User: The target is a cupin type-2 domain-containing protein.

Target sequence: MNSSVQIVSPDRFDLGTTQTPGSERRAAIDPALGIPSAIWGGLFEVKPGSRTGIHHHGEQETIAFVLSGACEIRWGAKGEFVAYAKAGDFIHVPAFLPHMESNLSNEQPFRWVVVRSTPTPIIVNLPDAIWPDRDAVRPSEVI

Starting minibinder: MTELQRLEAQFIALFDELEGFAGEARGYLLGMRDARGKDPAAYAYNQGKLPPVEVEIAKVYARMKKVTKKTLAAQAQ

Folding the sequences together gives this model.
């Protein structure tokens, strides 16, 4: 019988999933744990004073729920859009959308639950140069 | 220009196309919302515009999937 409720405690989380610089991704509902699922689930942390690289998830949509901290999210073909998310917020990232998350704190990690619409993570990292004015915008990254 | 740089530029161009069609679809959805319960003809007009836009979105989506596969393969080299 393959159908059952699966409880995955933190000591089982998988660190073998693809990583983005400046963050740590821990897989909880993932093929590597032997759990058949149409969707993926994990926990992410962005270190204090850090940001992710610019990236997208191919055809995967992402829903996130912020557990603690706050971040700036930039997105678009040129990084032209920005929004802010904090503990208690839901975030939806559409398929193919280039985006980047920056931790707004130099002292506290930003932590969030992440659900992806297909079972195997797709992470396509893009070079910083794809966004021509990316570096000009965030003096809060400097202590 | 490297093959990876070419694929990245192609992806961005396709993303711009996708954004354009998504904007059209959103406009029609907002038109439906605004007409709902008030103007059945305007509702139906906007609703009728969605299928052709959805066809174009599906075409761009398929091309972006192909470029994404090639990019991941090139990054593995």
């Amino acid at each position: 019988m393959n159908s059952s409720v699966q409880i995955v405690s933190p000591d089982r989380f998988d660190l073998g999933t693809t990583q983005t610089p400046g963050s740590e991704r821990r897989a909880a509902i993932d093929p590597a744990l032997g759990i058949p699922s149409a969707i993926w689930g994990g926990l992410f942390e962005v270190k204090p004073g850090s940001r992710t690289g610019i990236h997208h998830h191919g055809e995967q949509e992402t829903i996130a729920f912020v557990l603690s901290g706050a971040c700036e999210i930039r997105w678009g073909a040129k990084g032209e859009f920005v929004a802010y998310a904090k503990a208690g917020d839901f975030i939806h990232v559409p398929a193919f959308l280039p985006h980047m998350e920056s931790n707004l704190s130099n002292e506290q990690p930003f932590r969030w639950v992440v659900v992806r619409s297909t079972p195997t993570p797709i992470i396509v990292n893009l070079p910083d140069a794809i966004w021509p004015d990316r570096d000009a915008v965030r003096p809060s990254e400097v202590i | 220009m490297t093959e990876l740089q070419r694929l990245e530029a192609q992806f961005i161009a396709l993303f711009d196309e996708l954004e354009g069609f998504a904007g059209e679809a959103r406009g029609y959805l907002l038109g439906m919302r605004d007409a709902r319960g008030k103007d059945p003809a305007a509702y139906a007009y906007n609703q009728g515009k969605l299928p052709p836009v959805e066809v174009e979105i599906a075409k761009v989506y398929a091309r972006m999937k192909k470029v994404t596969k090639k990019t991941l393969a090139a990054q593995a080299q």

Every structure and outcome here is predicted, and none is measured.

The first candidate is Y61->H in the binder's second helix. Y61 touches target E59 and F96 and hydrogen-bonds to the E59 backbone. Is it a stronger binder than the start?

Advisor: Yes, it is predicted to be stronger, and becomes the parent for further mutations. H61 keeps only the contact with target F96, so the contacts do not explain the gain.

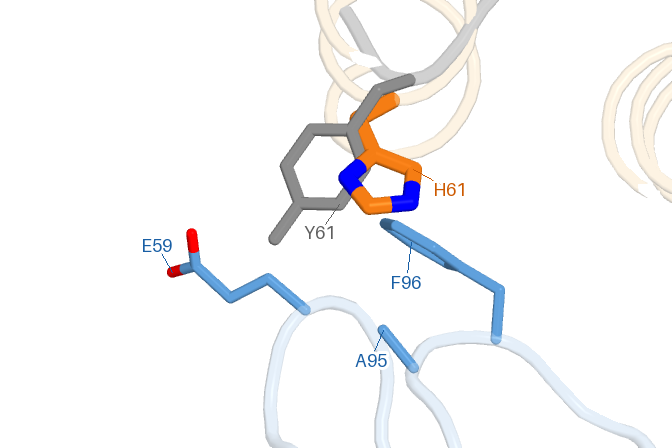
Y61->H near target E59, A95 and F96, with the old side chain gray, the new one orange and target residues blue. Only one of the repeated predictions is pictured each time, with dashes for its possible hydrogen bonds; the discussion ignores those that don't recur across predictions.

User: Binder T68 rests against target H56. True or false: T68->F would cost some binding.

Advisor: True, the predicted loss is large, and the parent stays. No reliable binding arrangement emerges, perhaps because a phenyl ring cannot fit where the small threonine sits.

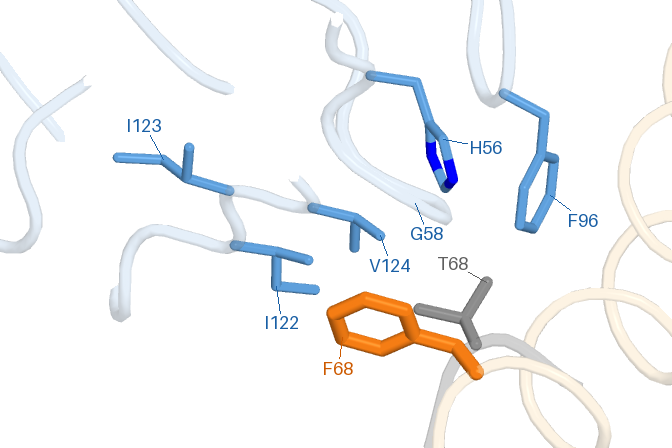
T68->F laid onto the parent's pose, near target H56, F96 and V124.

User: In the first helix, F15 contacts target G76, A77, F96, L97 and P98. How does the F15->A candidate bind compared with the parent?

Advisor: Far more weakly, by prediction, so it is dropped. It cannot be placed with confidence; alanine probably leaves too much of this largely nonpolar patch uncovered.

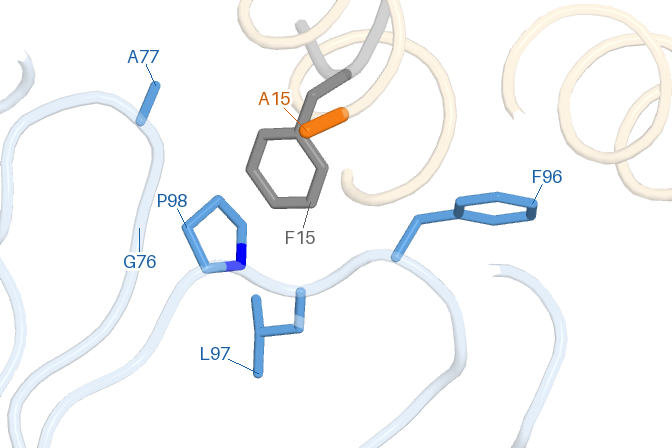
F15->A laid onto the parent's pose, near target A77, F96 and P98.

User: M64, in the second helix, leans on target F96. Summarise the consequence of M64->Y.

Advisor: Greatly reduced binding is expected, so M64 stays. The pose becomes uncertain, suggesting that a rigid ring fits less well beside target F96 than flexible methionine.

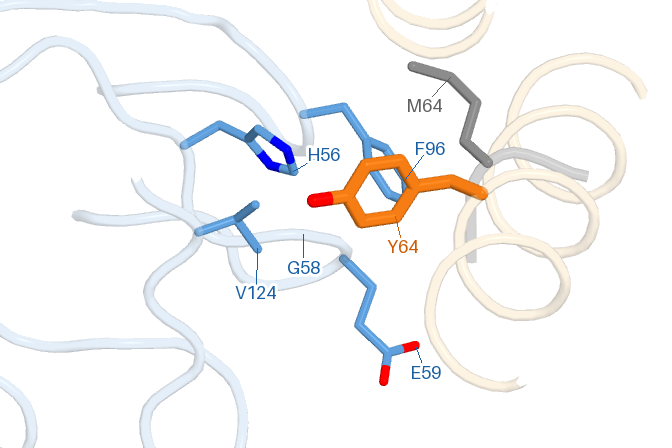
M64->Y laid onto the parent's pose, near target H56, E59 and F96.

User: Binder I12 touches target A77 and I130, beside the patch under binder F15. How would you describe the impact of I12->F with F15->L?

Advisor: Positive, the predictions say, and this becomes the parent. F12 keeps both contacts and adds target P98. L15 holds only target A77 and P98, and binder F11 loses a contact with that proline. The larger residue at 12 may complement the smaller one at 15, but neither can be credited alone.

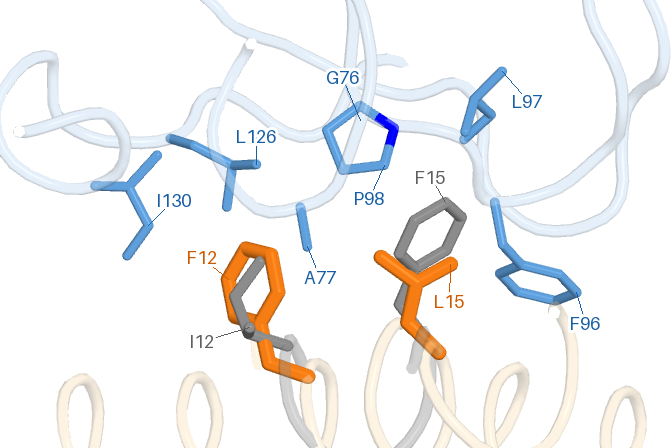
I12->F and F15->L near target A77, F96, P98 and I130.

User: L72, late in the second helix, meets target V124. Is the L72->I candidate a stronger binder than the parent?

Advisor: No, it is predicted to be about equivalent, and L72 stays. Isoleucine also meets target V124, probably offering much the same nonpolar surface.

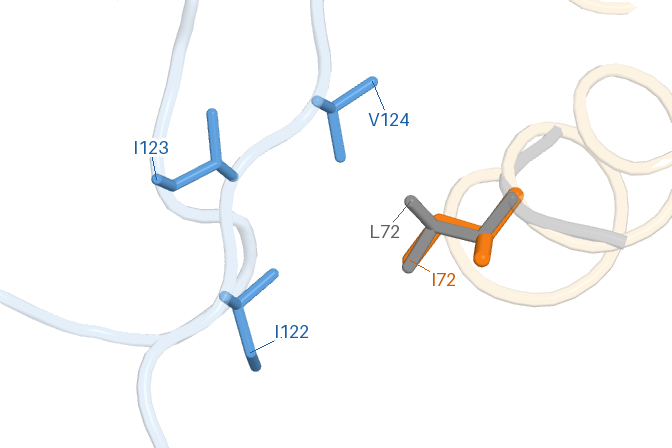
L72->I near target I122, I123 and V124.

User: In this parent, T68 only grazes target H56, G58, F96 and V124. True or false: T68->F would cost binding here.

Advisor: True, the computed loss is again large, and T68 remains. No dependable pose appears. Even a lightly contacting position may have little room to spare.

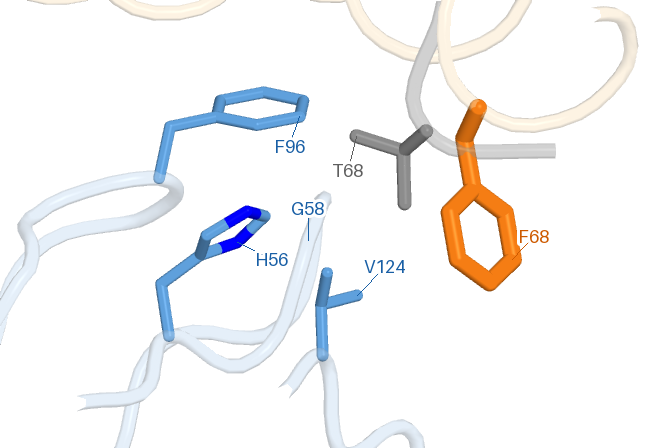
T68->F laid onto the parent's pose, near target H56, G58, F96 and V124.

User: Binder F12 covers target A77, P98 and I130, while binder L72 touches target V124. Describe binding with F12->L and L72->Y.

Advisor: It is modelled as far weaker, so the parent stands. The binder has no convincing placement. Leucine may underfill one site or tyrosine crowd the other, but the effects cannot be separated.

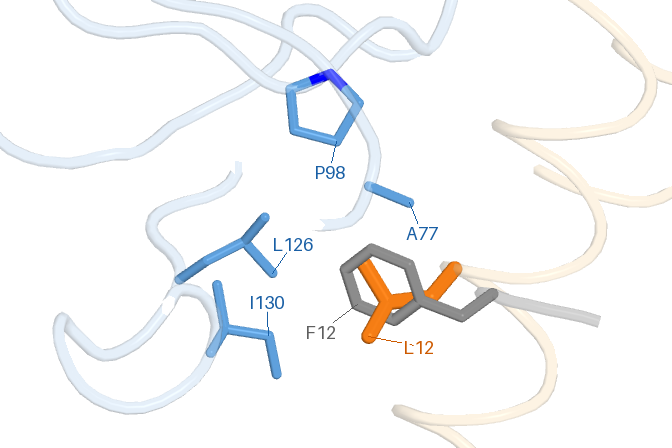
F12->L laid onto the parent's pose, near target A77, P98 and I130.

User: Binder H61 lies against target F96. Summarise what H61->L does to binding.

Advisor: Predicted binding falls sharply, and H61 is kept. The complex has no trustworthy pose. Since histidine and tyrosine both support one, a flat ring with a polar group may suit this spot between target F96 and E59.

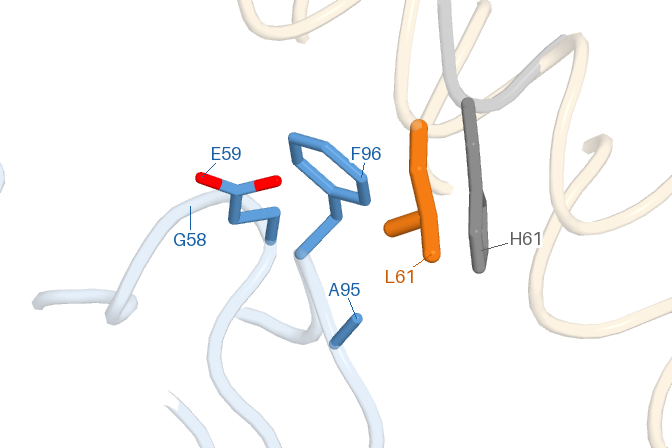
H61->L laid onto the parent's pose, near target E59 and F96.

User: K65, in the second helix, forms a salt bridge with target E59. What is the impact of K65->R?

Advisor: Most likely negligible for predicted binding, so K65 stays. Arginine keeps both the packing and the salt bridge, suggesting that either positive side chain serves.

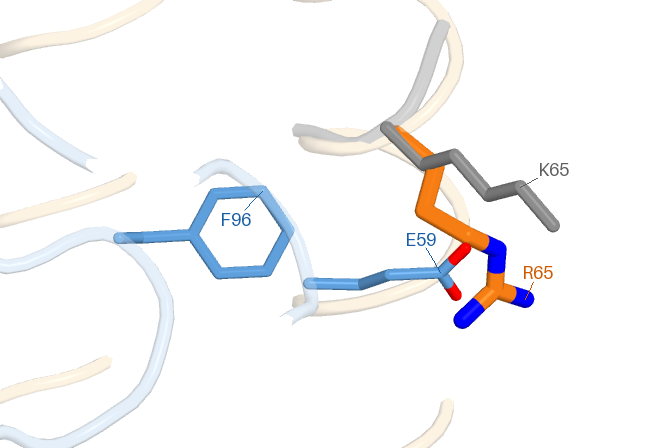
K65->R near target E59 and F96.

User: Binder F11 touches target H56 and F96, and binder L15 touches target A77 and P98. Does F11->L with L15->Y make a stronger binder?

Advisor: No, a far weaker one is predicted, and neither mutation is kept. Its position on the target is uncertain. Losing aromatic packing at 11, forcing a hydroxyl into the patch at 15, or both could be responsible.

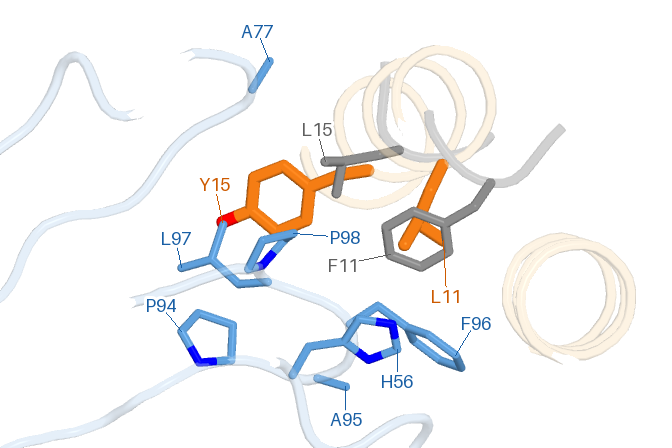
F11->L and L15->Y near target H56, A77, F96 and P98.

User: E8, early in the first helix, contacts target P127. True or false: E8->Y would cost some binding.

Advisor: False; it gains predicted binding and becomes the parent. Y8 spans target L126, P127 and I130, and binder F11 regains target P98. A broad ring probably suits this nonpolar stretch better than a carboxylate does.

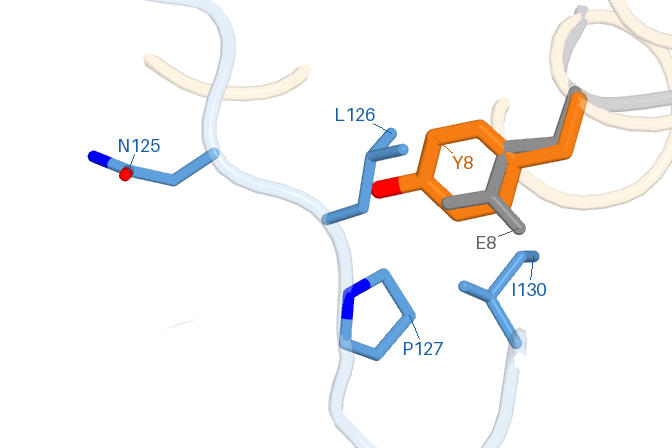
E8->Y near target L126, P127 and I130.

User: In the first helix, F12 sits on target A77, P98 and I130, and L18 on target F96. How does a candidate with F12->I and L18->Y bind?

Advisor: Much more weakly than the parent in the predictions, so it is set aside. I12 misses target P98, and Y18 leaves target F96 to merely brush P94, though binder T68 now settles against target H56. Either loss of nonpolar packing could contribute.

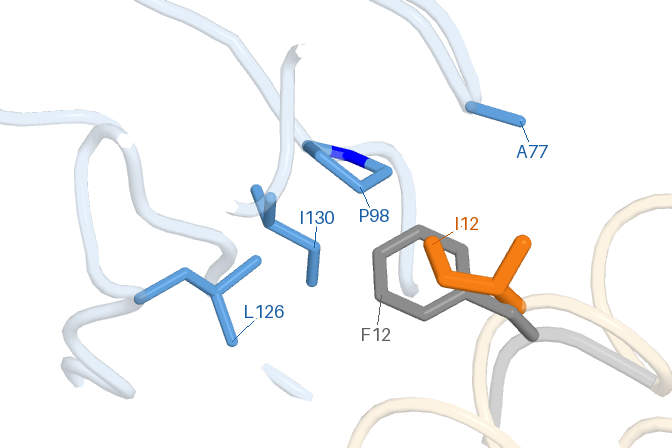
F12->I near target A77, P98, L126 and I130.

User: Binder Y8 lies along target L126, P127 and I130, and binder M64 against target F96. Summarise the consequence of Y8->M with M64->L.

Advisor: Heavily reduced binding is computed, and the parent is unchanged. Neither new residue holds a steady contact. The binder shifts, its F12 losing target P98 and I130 and its L15 losing target A77. One or both old side chains may help seat it.

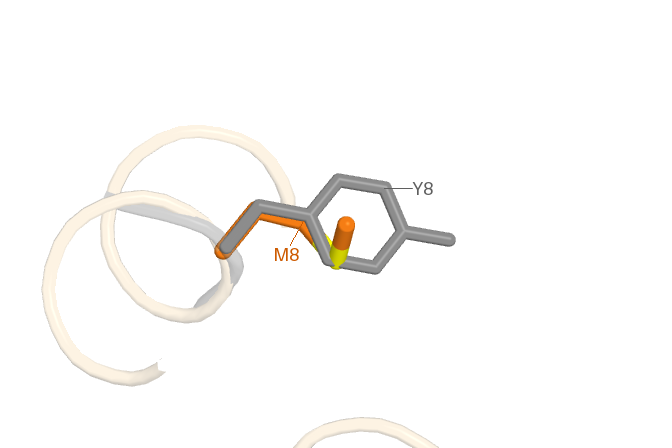
Y8->M with the old binder laid onto the new pose and no target residue close enough to draw.

User: Binder L72 contacts target V124. How would you describe the impact of L72->M?

Advisor: It is expected to be negligible, so L72 stays. Methionine reaches target I122 as well as V124, but the added reach apparently brings little.

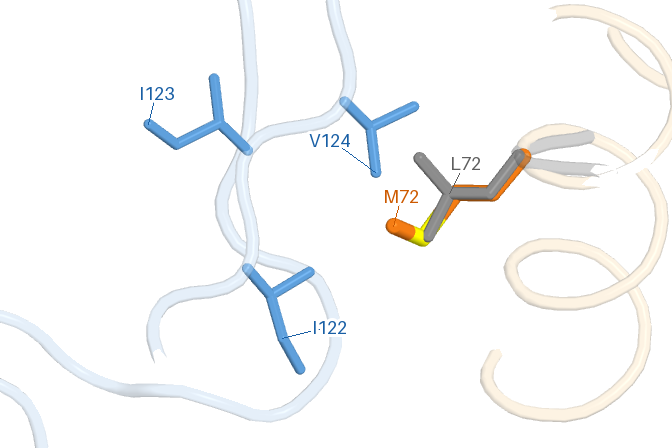
L72->M near target I122, I123 and V124.

User: Binder F12 meets target A77, P98 and I130, and binder H61 meets target F96. Is the candidate with F12->W and H61->M stronger than the parent?

Advisor: No, it is predicted to be weaker and is not kept. W12 retains those contacts, adds target L126 and hydrogen-bonds to the target's A77 backbone. M61 still touches target F96, but binder F11 loses target P98. Tryptophan may displace its neighbour, or the ring at 61 may be missed.

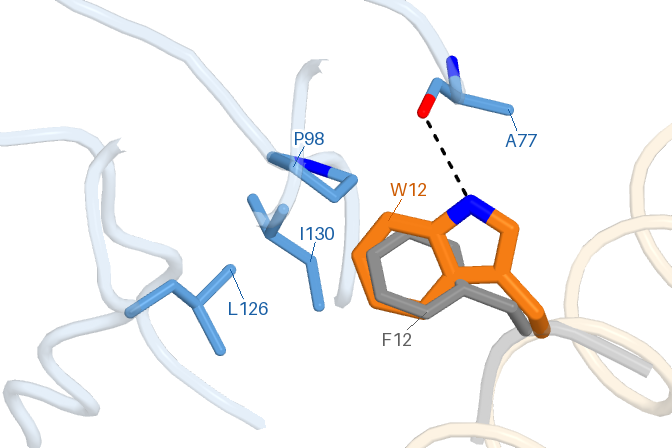
F12->W near target A77, P98, L126 and I130.

User: Which design is best overall, and what does this target want from a binder?

Advisor: The best carries E8->Y, I12->F, F15->L and Y61->H. It is predicted to bind far better than the start, with a confidently modelled interface.

Its sequence: MTELQRLYAQFFALLDELEGFAGEARGYLLGMRDARGKDPAAYAYNQGKLPPVEVEIAKVHARMKKVTKKTLAAQAQ

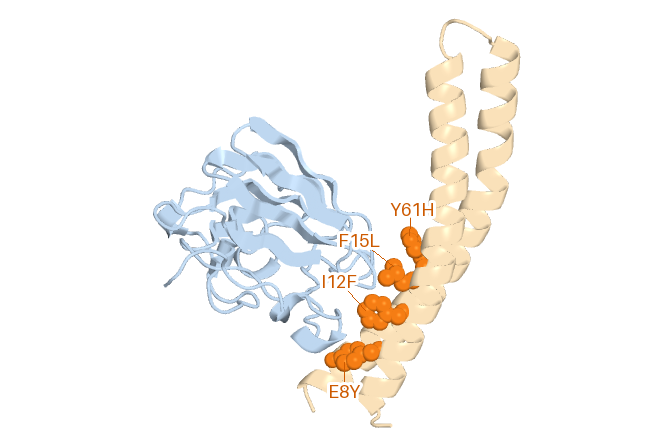
The final complex, with the target pale blue, the binder pale orange and side chains that differ from the start as orange spheres.

The predictions favor mostly nonpolar packing against the target's loops. On the binder's first helix, that means tyrosine at 8 for target L126, P127 and I130, phenylalanines at 11 and 12 around target P98, and leucines at 15 and 18 for target A77 and F96 respectively. Support for the choices at 11, 12, 15 and 18 comes mainly from paired mutations.

On the second helix, they favor histidine at 61 and methionine at 64 against target F96, a positive charge at 65 for target E59, and leucine, isoleucine or methionine at 72 for target V124. Binder Q75 hydrogen-bonds to the backbone of target N125, but is never varied.

They disfavor alanine at 15, leucine at 61, tyrosine at 64 and phenylalanine at 68, and extra contacts alone do not ensure better predicted binding.